A patch made mostly of loops asks a binder to do two things at once: cover exposed nonpolar side chains and satisfy the polar backbone between them. This site on a thioesterase from Bacteroidota posed that problem, with methionines, tyrosines and an isoleucine lying close to acidic residues. All structures and outcomes described here were predicted computationally, not measured by experiment.

Target sequence: MKNAFRHDIRVRYEETDAMGMVYYGNYARYLEVVRAEMIRAEGLSYVLMEEQGVLMPVLRMNVTYRGIAVYDDLIQAKSVVLGGIGKTITYKTELFVKDRLINESEVELIFLDRARRRPVACPAVFVTALEKFCVF

Starting antibody Fv: VH: EVQLVESGGGLVQPGGSLRLSCAASGYIADDDTIHWVRQAPGKGLEWVGMIEMAFDYTRFNPNFKDRFTISADTSKNTAYLQMNSLRAEDTAVYYCATMEYDRMSYDYWGQGTLVTVSS VL: DIQMTQSPSSLSASVGDRVTITCKSSQSLYDSNRGKEQLAWYQQKPGKAPKLLIYWASTLQSGVPSRFSGSGSGTDFTLTISSLQPEDFATYYCQQSAHHLLTFGQGTKVEIK

Backbone model:
């Protein structure tokens, strides 16, 4: 992915089951870490967005499990934004361990005005920060 | 709805080798695992190891000191337990069982195959 | 390693009796990933493979009679047979799957009085 944001995640013991494999539900938590770190790398945060009265609930998530991660693996994430950023944003994320693809996903979120409980456009400062990761 | 059939047991001399097979019929979910569990005569159950067949991931009870390996042939829906350097204390009934991913419990078991190690 | 200790190691009982078997682990069996106690109970009859009775400490496996129940959390677990039937004379095992290495209790033999 040409414009990918990159982030590494060390698998912790608590994220694995008795067989030493990452519990499949924890991949959603890794995906959230990657999204949060993407905006943090641009000097912003989801906390700042919430202070402006905008929430980002997940609308849909599609995860394909292609391999196994185990305790103390280094997960190398690569993430892009698919298309433009409007009332929704879609992340495509690939996770690797030792250059093997273990997980791929698409996560769509919606921007929601907390007070009015309506969809809203992503605030402009966040659009500007994330545009470099967009692929069309 | 899954049936497991072990085979390959028998009498073997100390120091010998055997390969046990666990043939599965029916569907095994991609995230379920196949385990080997043994039971010496008059004794309890002991976990030997496991394989996750879709990604060829294995774990073992360290008590077997690298003498045992587990493999699979996904085209035959079959797991294998290779046992080397067998000792008298390895005499047991060897079961294969499927572990359901969320419950982490053995929902299907084979009938077991007897391995006897004696001179 | 997690030690799993069952009590009693054997018992004699009559048809119709209430039977209680305990299983104690050396560490908590709570699995925070799945939000469940990872403790299962199995029944084994002579010459047969074990049969799953209870998973998640208290959830009855499909097809298992309702006279079987499980309870407990953390380190202390109980299997109860409310009214023992002739087909219930067997050996019972608890099993933990919260921690590597997967381990079983030593078994409890339930015999006819």
């Amino acid at each position: 992915m040409k414009n990918a944001f990159r982030h590494d995640i060390r698998v912790r013991y608590e994220e694995t089951d008795a067989m030493g494999m990452v519990y499949y539900g924890n991949y959603a938590r890794y995906l959230e870490v990657v999204r949060a770190e993407m905006i943090r790398a641009e000097g912003l945060s989801y906390v700042l967005m919430e202070e402006q009265g905008v929430l980002m609930p997940v609308l849909r998530m599609n995860v394909t499990y292609r391999g196994i991660a185990v305790y103390d693996d280094l997960i190398q994430a690569k993430s892009v934004v698919l298309g433009g950023i409007g009332k929704t944003i879609t992340y495509k994320t690939e996770l690797f361990v030792k250059d093997r693809l273990i997980n791929e996903s698409e996560v769509e979120l919606i921007f929601l005005d907390r007070a009015r409980r309506r969809p809203v456009a992503c605030p402009a400062v966040f659009v500007t920060a994330l545009e470099k990761f967009c692929v069309f | 709805e899954v049936q497991l059939v072990e085979s390959g047991g028998g009498l073997v001399q100390p120091g010998g080798s055997l390969r046990l097979s666990c043939a599965a019929s029916g569907y095994i979910a991609d995230d379920d695992t196949i385990h080997w569990v043994r039971q010496a005569p008059g004794k309890g159950l002991e976990w030997v190891g496991m394989i996750e067949m879709a990604f060829d991931y294995t774990r073992f009870n360290p008590n077997f000191k690298d003498r045992f390996t587990i493999s699979a042939d996904t085209s035959k829906n079959t797991a294998y337990l290779q046992m080397n350097s067998l000792r008298a204390e390895d005499t047991a009934v060897y079961y294969c069982a499927t572990m359901e991913y969320d419950r982490m419990s053995y929902d299907y078991w084979g009938q077991g195959t007897l391995v006897t190690v004696s001179s | 390693d997690i030690q799993m200790t069952q009590s009693p190691s054997s018992l004699s009982a009559s048809v119709g009796d209430r039977v209680t078997i305990t299983c104690k682990s050396s560490q908590s069996l709570y699995d925070s990933n799945r939000g469940k106690e990872q403790l299962a109970w199995y029944q084994q009859k002579p010459g047969k493979a074990p049969k799953l009775l209870i998973y998640w400490a208290s959830t009855l496996q499909s097809g298992v009679p309702s006279r079987f129940s499980g309870s407990g959390s953390g380190t202390d677990f109980t299997l109860t047979i409310s009214s023992l039937q002739p087909e219930d004379f067997a050996t019972y095992y608890c099993q933990q799957s919260a921690h590597h290495l997967l381990t079983f209790g030593q078994g409890t033999k339930v015999e006819i009085k």

Antibody residues carry H: for the heavy chain or L: for the light chain and are numbered sequentially along each. Target residues have no prefix.

At the start, H:T33, H:H35, H:M50, H:R59 and H:M104 surrounded M19. The rings of H:F55 and H:Y57 lay against the loop around I68, while H:Y101 and CDR-L1 met Y23. This design was the first running best.

## Trial 1: H:T33P and L:N33T

H:T33P replaced a CDR-H1 threonine that rested against M19. L:N33T replaced a CDR-L1 asparagine that touched Y23 and hydrogen-bonded to N26 and the E14 backbone. The pair was strongly disfavored by the calculation and was dropped.

No reliable bound structure emerged, so there were no new contacts to interpret. Proline may have distorted the heavy-chain backbone, or threonine may have fallen short of the asparagine's partners.

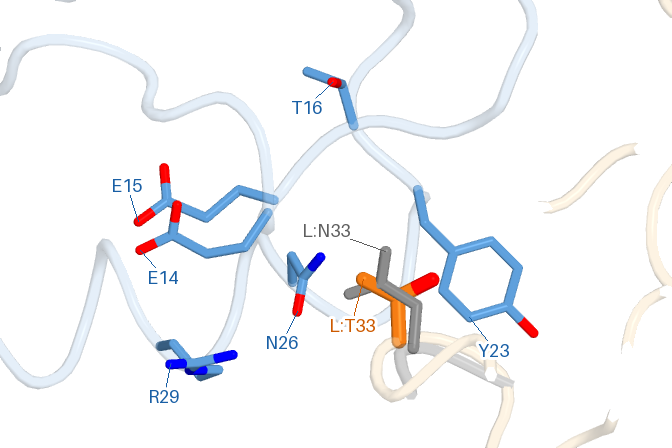
L:N33T near E14, Y23 and N26, with the old side chain in gray, the new one in orange and target residues in blue. The close-ups each come from a single predicted structure, whose polar contacts are dashed; the text follows the consensus of the predictions, so the two can differ.

## Trial 2: H:D102E and L:H100R

H:D102E lengthened a CDR-H3 acid that only grazed Y23 and Y24. L:H100R replaced a CDR-L3 histidine that lay against A18 and hydrogen-bonded to its backbone. This design outperformed the start in silico and became the running best.

H:E102 now pressed against both tyrosines and hydrogen-bonded to them. L:R100 contacted Y13 and A18 and bonded to T16, although the backbone bonds to A18 and, from L:N33, to E14 were gone. Longer side chains probably reached partners that the shorter ones missed, but neither edit could be credited alone.

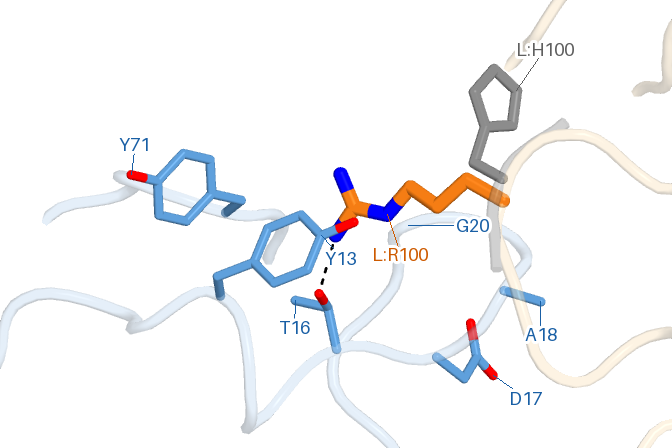
L:H100R beside Y13, T16 and A18.

## Trial 3: L:R34K and L:L102I

L:R34K changed a CDR-L1 arginine that lay along D17 and Y23 and formed a salt bridge with D17. L:L102I changed a CDR-L3 leucine in faint contact with A18. Together they were predicted to weaken binding, and neither was kept.

The lysine retained only Y23, the isoleucine touched M19, and H:E102 lost its hold on Y23. The cost may have come from this rearrangement around D17 and Y23 or from isoleucine's different branching, and no single contact could be blamed.

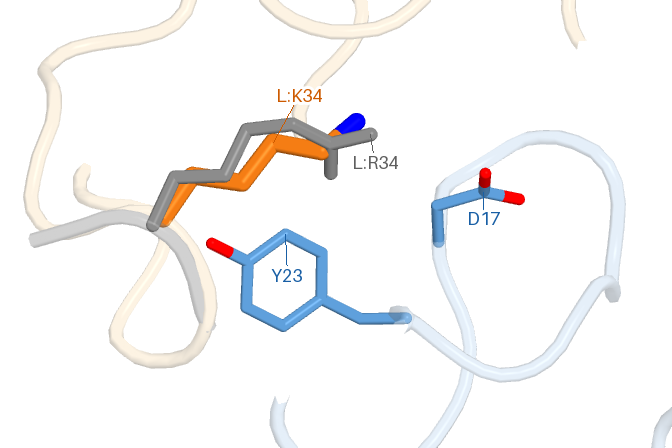
L:R34K with D17 and Y23.

## Trial 4: H:D31F

H:D31F put an aromatic ring in place of a CDR-H1 aspartate that had no consistent contact with the target. The calculation favored the edit, and it joined the running best.

The phenylalanine settled against Y24 and Y65, and L:N33 regained its bond to the E14 backbone. Because the edit came alone, the gain belonged to it. The ring likely covered tyrosine surface that a short, strongly hydrated acid could not.

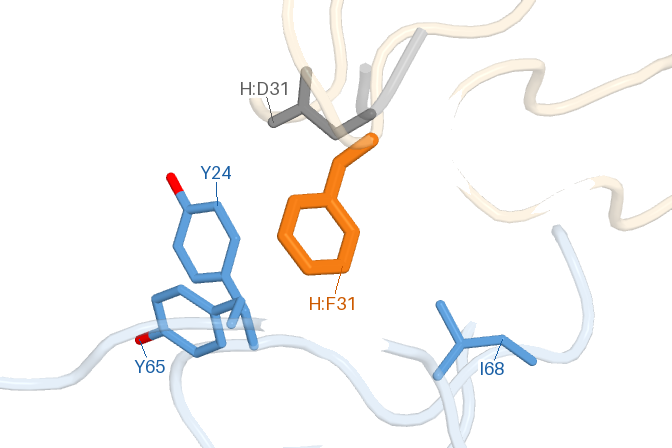
H:D31F near Y24, Y65 and I68.

## Trial 5: H:F55W

H:F55W enlarged the CDR-H2 ring that lay across R66, G67 and I68. It underperformed the running best in silico and was set aside.

Tryptophan kept G67 and I68 and reached the target's R100 and I102, but left R66. Meanwhile H:F31 traded Y24 for I68. The bulkier ring seemed to shift how the antibody sat, a reminder that reaching new residues need not improve the fit.

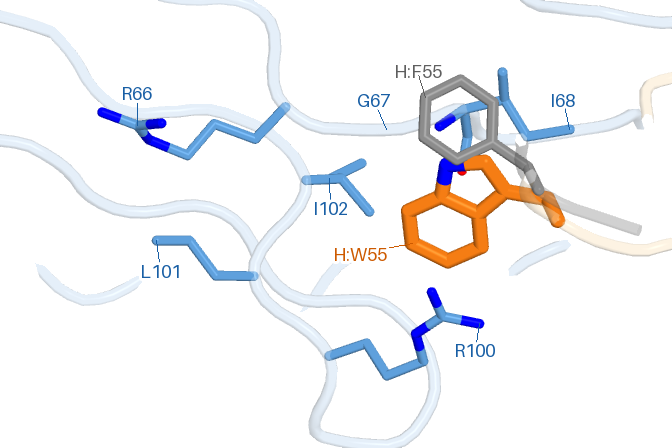
H:F55W near the target's R66, I68, R100 and I102, with the old binder superimposed on the new pose.

## Trial 6: H:F55V and H:R59K

H:F55V removed the same ring from R66, G67 and I68, while H:R59K replaced a CDR-H2 arginine resting on M19. The combination was disfavored by the calculation, leaving the running best unchanged.

Valine reached only I68, lysine scarcely met M19, and H:M104 also lost M19. H:F31 again moved from Y24 to I68. Thinner coverage of the target's loops was a plausible cause, though this trial could not divide it between the edits.

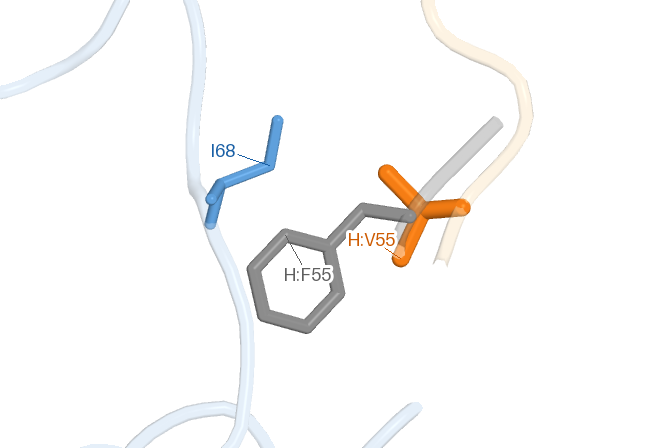
H:F55V beside I68, with the old binder superimposed on the new pose.

## Trial 7: H:Y57I

H:Y57I replaced a CDR-H2 tyrosine that spanned M21, I68 and V70 and hydrogen-bonded to the M19 backbone. The edit was predicted to weaken binding and was discarded.

Isoleucine held M21 and I68 but lost V70 and the backbone bond, and L:R100 lost its bond to T16. A short, branched side chain probably could not span this surface, although ring and hydroxyl had been removed together.

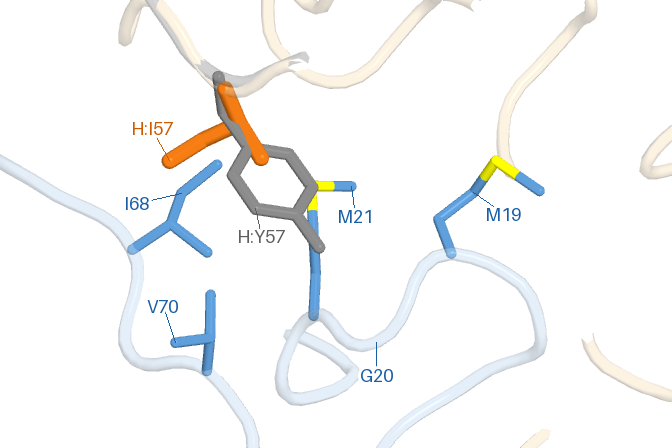
H:Y57I among M19, M21, I68 and V70.

## Trial 8: H:F31G and L:R100F

H:F31G took away the ring that touched Y24 and Y65. L:R100F replaced the arginine that contacted Y13 and A18 and bonded to T16. In silico the pair underperformed, so H:F31 and L:R100 stayed.

Glycine only brushed M21, and the new phenylalanine made little contact with A18 and M19. H:H35 and H:M104 also came away from M19. Either edit could have caused the decline, since each gave up partners gained earlier.

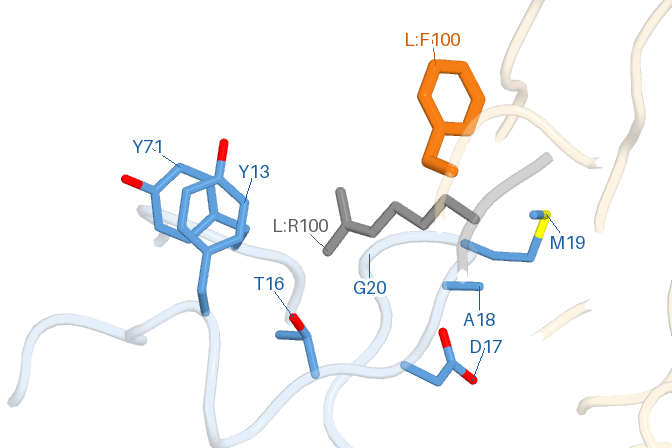
L:R100F near Y13, T16, A18 and M19.

## Trial 9: H:Y57R

H:Y57R put a flexible, charged side chain where tyrosine covered M21, I68 and V70 and bonded to the M19 backbone. The calculation disfavored it, and the tyrosine remained.

Arginine hydrogen-bonded to the backbones of M19 and G20 and touched I68, but lost M21 and V70. Backbone bonding apparently could not make up for the ring's nonpolar coverage, which isoleucine had also reduced.

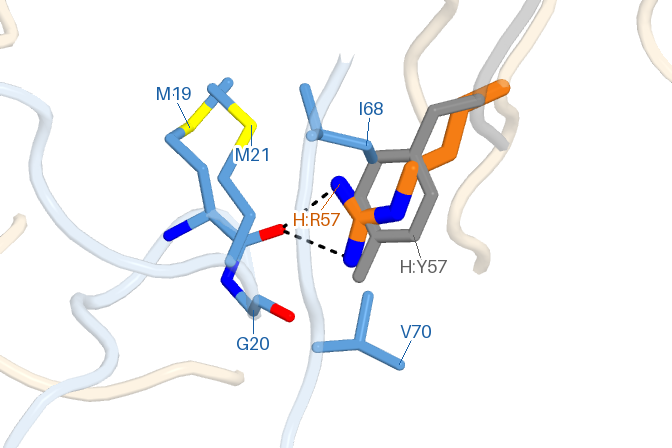
H:Y57R with M19, G20, M21, I68 and V70.

## Trial 10: H:R59T and L:R34M

H:R59T shortened the arginine on M19, and L:R34M replaced the arginine that touched Y23 and paired with D17. Predicted binding was about the same, and the edits were not carried forward.

Threonine hardly reached M19, and methionine kept Y23 without the salt bridge. H:T33 gained contact with M19, while H:Y101 exchanged its Y24 backbone bond for one to D17. These shifts may have compensated, or the two edits may have offset each other. Either way, the salt bridge looked dispensable here, making its loss an incomplete explanation for trial 3.

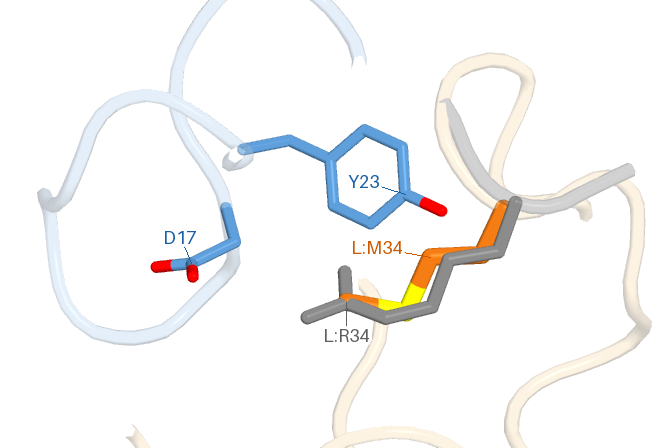
L:R34M beside D17 and Y23.

## Trial 11: H:F55W and L:R34K

H:F55W again enlarged the ring on R66, G67 and I68, this time with L:R34K at the arginine contacting D17 and Y23. The design underperformed by a wide margin in silico and was rejected.

Tryptophan again left R66 and reached the target's R100, while H:F31 lost Y24 and H:R59 lost M19. The drop exceeded that of H:F55W alone, suggesting that lysine added a cost. Yet it kept both Y23 and the salt bridge, so its contacts did not readily explain why.

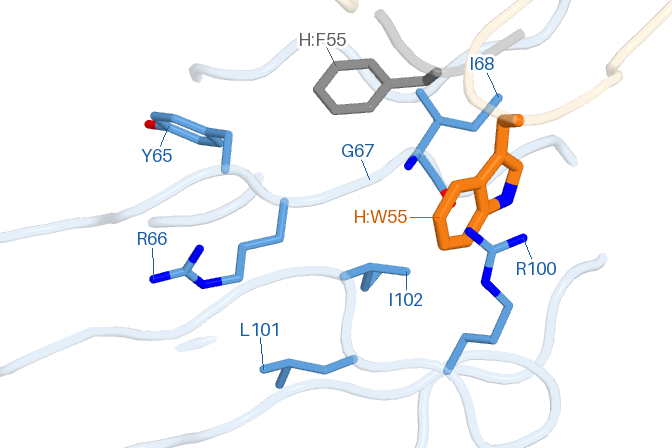
H:F55W near the target's R66, G67, I68 and R100.

## Trial 12: H:E52L and L:H99Y

H:E52L replaced a CDR-H2 glutamate lying against M21, and L:H99Y replaced a CDR-L3 histidine that skimmed A18. The pair was predicted to strengthen binding, and both edits entered the running best.

Leucine still touched M21, and tyrosine still only skimmed A18. Nearby, H:F31 gained M21, H:Y57 bonded to the G20 backbone and H:Y101 bonded to D17, while bonds to the Y24 and E14 backbones were lost. Leucine plausibly suited methionine better than a carboxylate, which is costly to take out of water, but the edits were never separated.

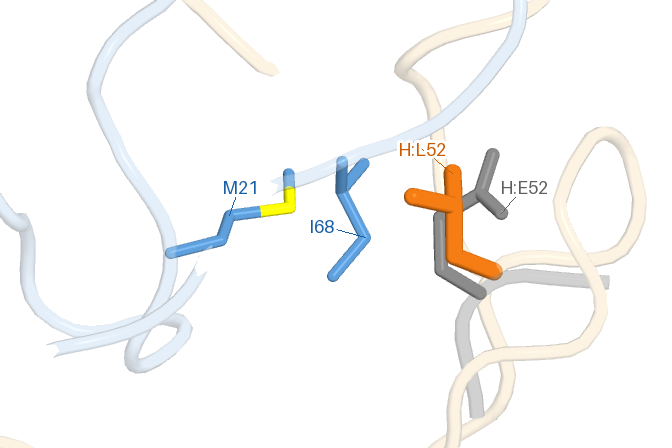
H:E52L next to M21 and I68.

## Trial 13: H:Y57F

H:Y57F removed the hydroxyl from the tyrosine that now bonded to the M19 and G20 backbones and covered M21, I68 and V70. The calculation showed no clear preference, and the running best kept tyrosine.

Phenylalanine lost the hydrogen bonds but preserved the nonpolar contacts and lay against G20. Set beside isoleucine and arginine, this suggested that the ring supplied most of the position's value.

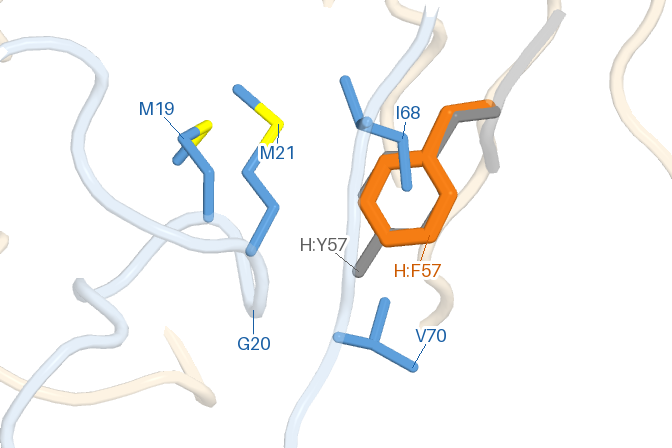
H:Y57F among M19, G20, M21, I68 and V70.

## Trial 14: H:R59M

H:R59M exchanged the arginine resting on M19 for an uncharged side chain. The design performed about equally in silico, and the edit was not adopted.

Methionine maintained the M19 contact. Elsewhere, H:Y101 regained its Y24 backbone bond, H:Y57 lost its bond to G20, and L:R100 came off Y13. Positive charge at H:59 appeared unnecessary, in keeping with trial 10.

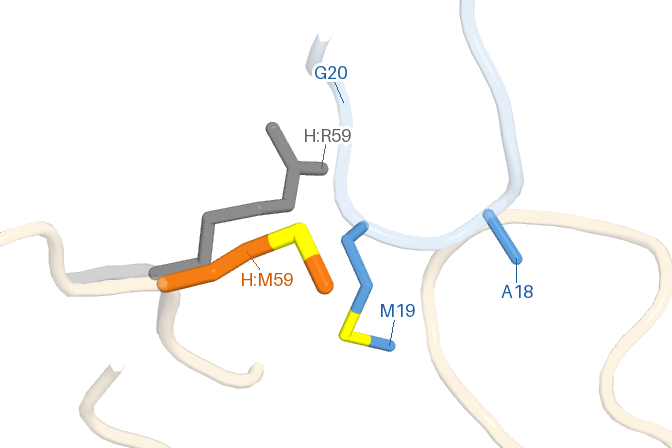
H:R59M near A18, M19 and G20.

## The resulting design

The overall best was the design from trial 12, carrying H:D31F, H:E52L, H:D102E, L:H99Y and L:H100R. It far outperformed the start in silico, and its interface was predicted with confidence.

Final sequence: VH: EVQLVESGGGLVQPGGSLRLSCAASGYIADFDTIHWVRQAPGKGLEWVGMILMAFDYTRFNPNFKDRFTISADTSKNTAYLQMNSLRAEDTAVYYCATMEYERMSYDYWGQGTLVTVSS VL: DIQMTQSPSSLSASVGDRVTITCKSSQSLYDSNRGKEQLAWYQQKPGKAPKLLIYWASTLQSGVPSRFSGSGSGTDFTLTISSLQPEDFATYYCQQSAYRLLTFGQGTKVEIK

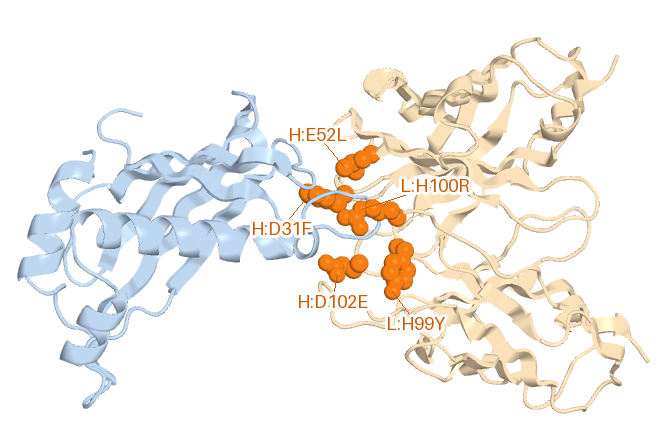
The whole final complex, with the target in pale blue, the binder in pale orange and side chains that differ from the start as orange spheres.

## What this target wants

The predictions favored a largely nonpolar cover over the two methionines. H:T33, H:H35, H:M50, H:R59, H:M99 and H:M104 enclosed M19, with methionine equally acceptable at H:59. H:L52, favored together with L:Y99, lay against M21.

Around this center, the calculation preferred aromatic rings: phenylalanine at H:31 against Y24 and Y65, phenylalanine at H:55 along R66 to I68, and tyrosine or phenylalanine at H:57 across M21, I68 and V70. For polar partners it favored long side chains, introduced as a pair: H:E102 for Y23 and Y24, and L:R100 for Y13 and T16. L:R34 paired with D17, although methionine was tolerated there alongside H:R59T.

The predictions argued most directly against tryptophan at H:55 and against replacing the H:57 ring with isoleucine or arginine. Lysine at L:34 was disfavored in both of its pairings. H:T33P with L:N33T, H:F55V with H:R59K, and H:F31G with L:R100F were also combinations to avoid, though each edit's share remained unknown.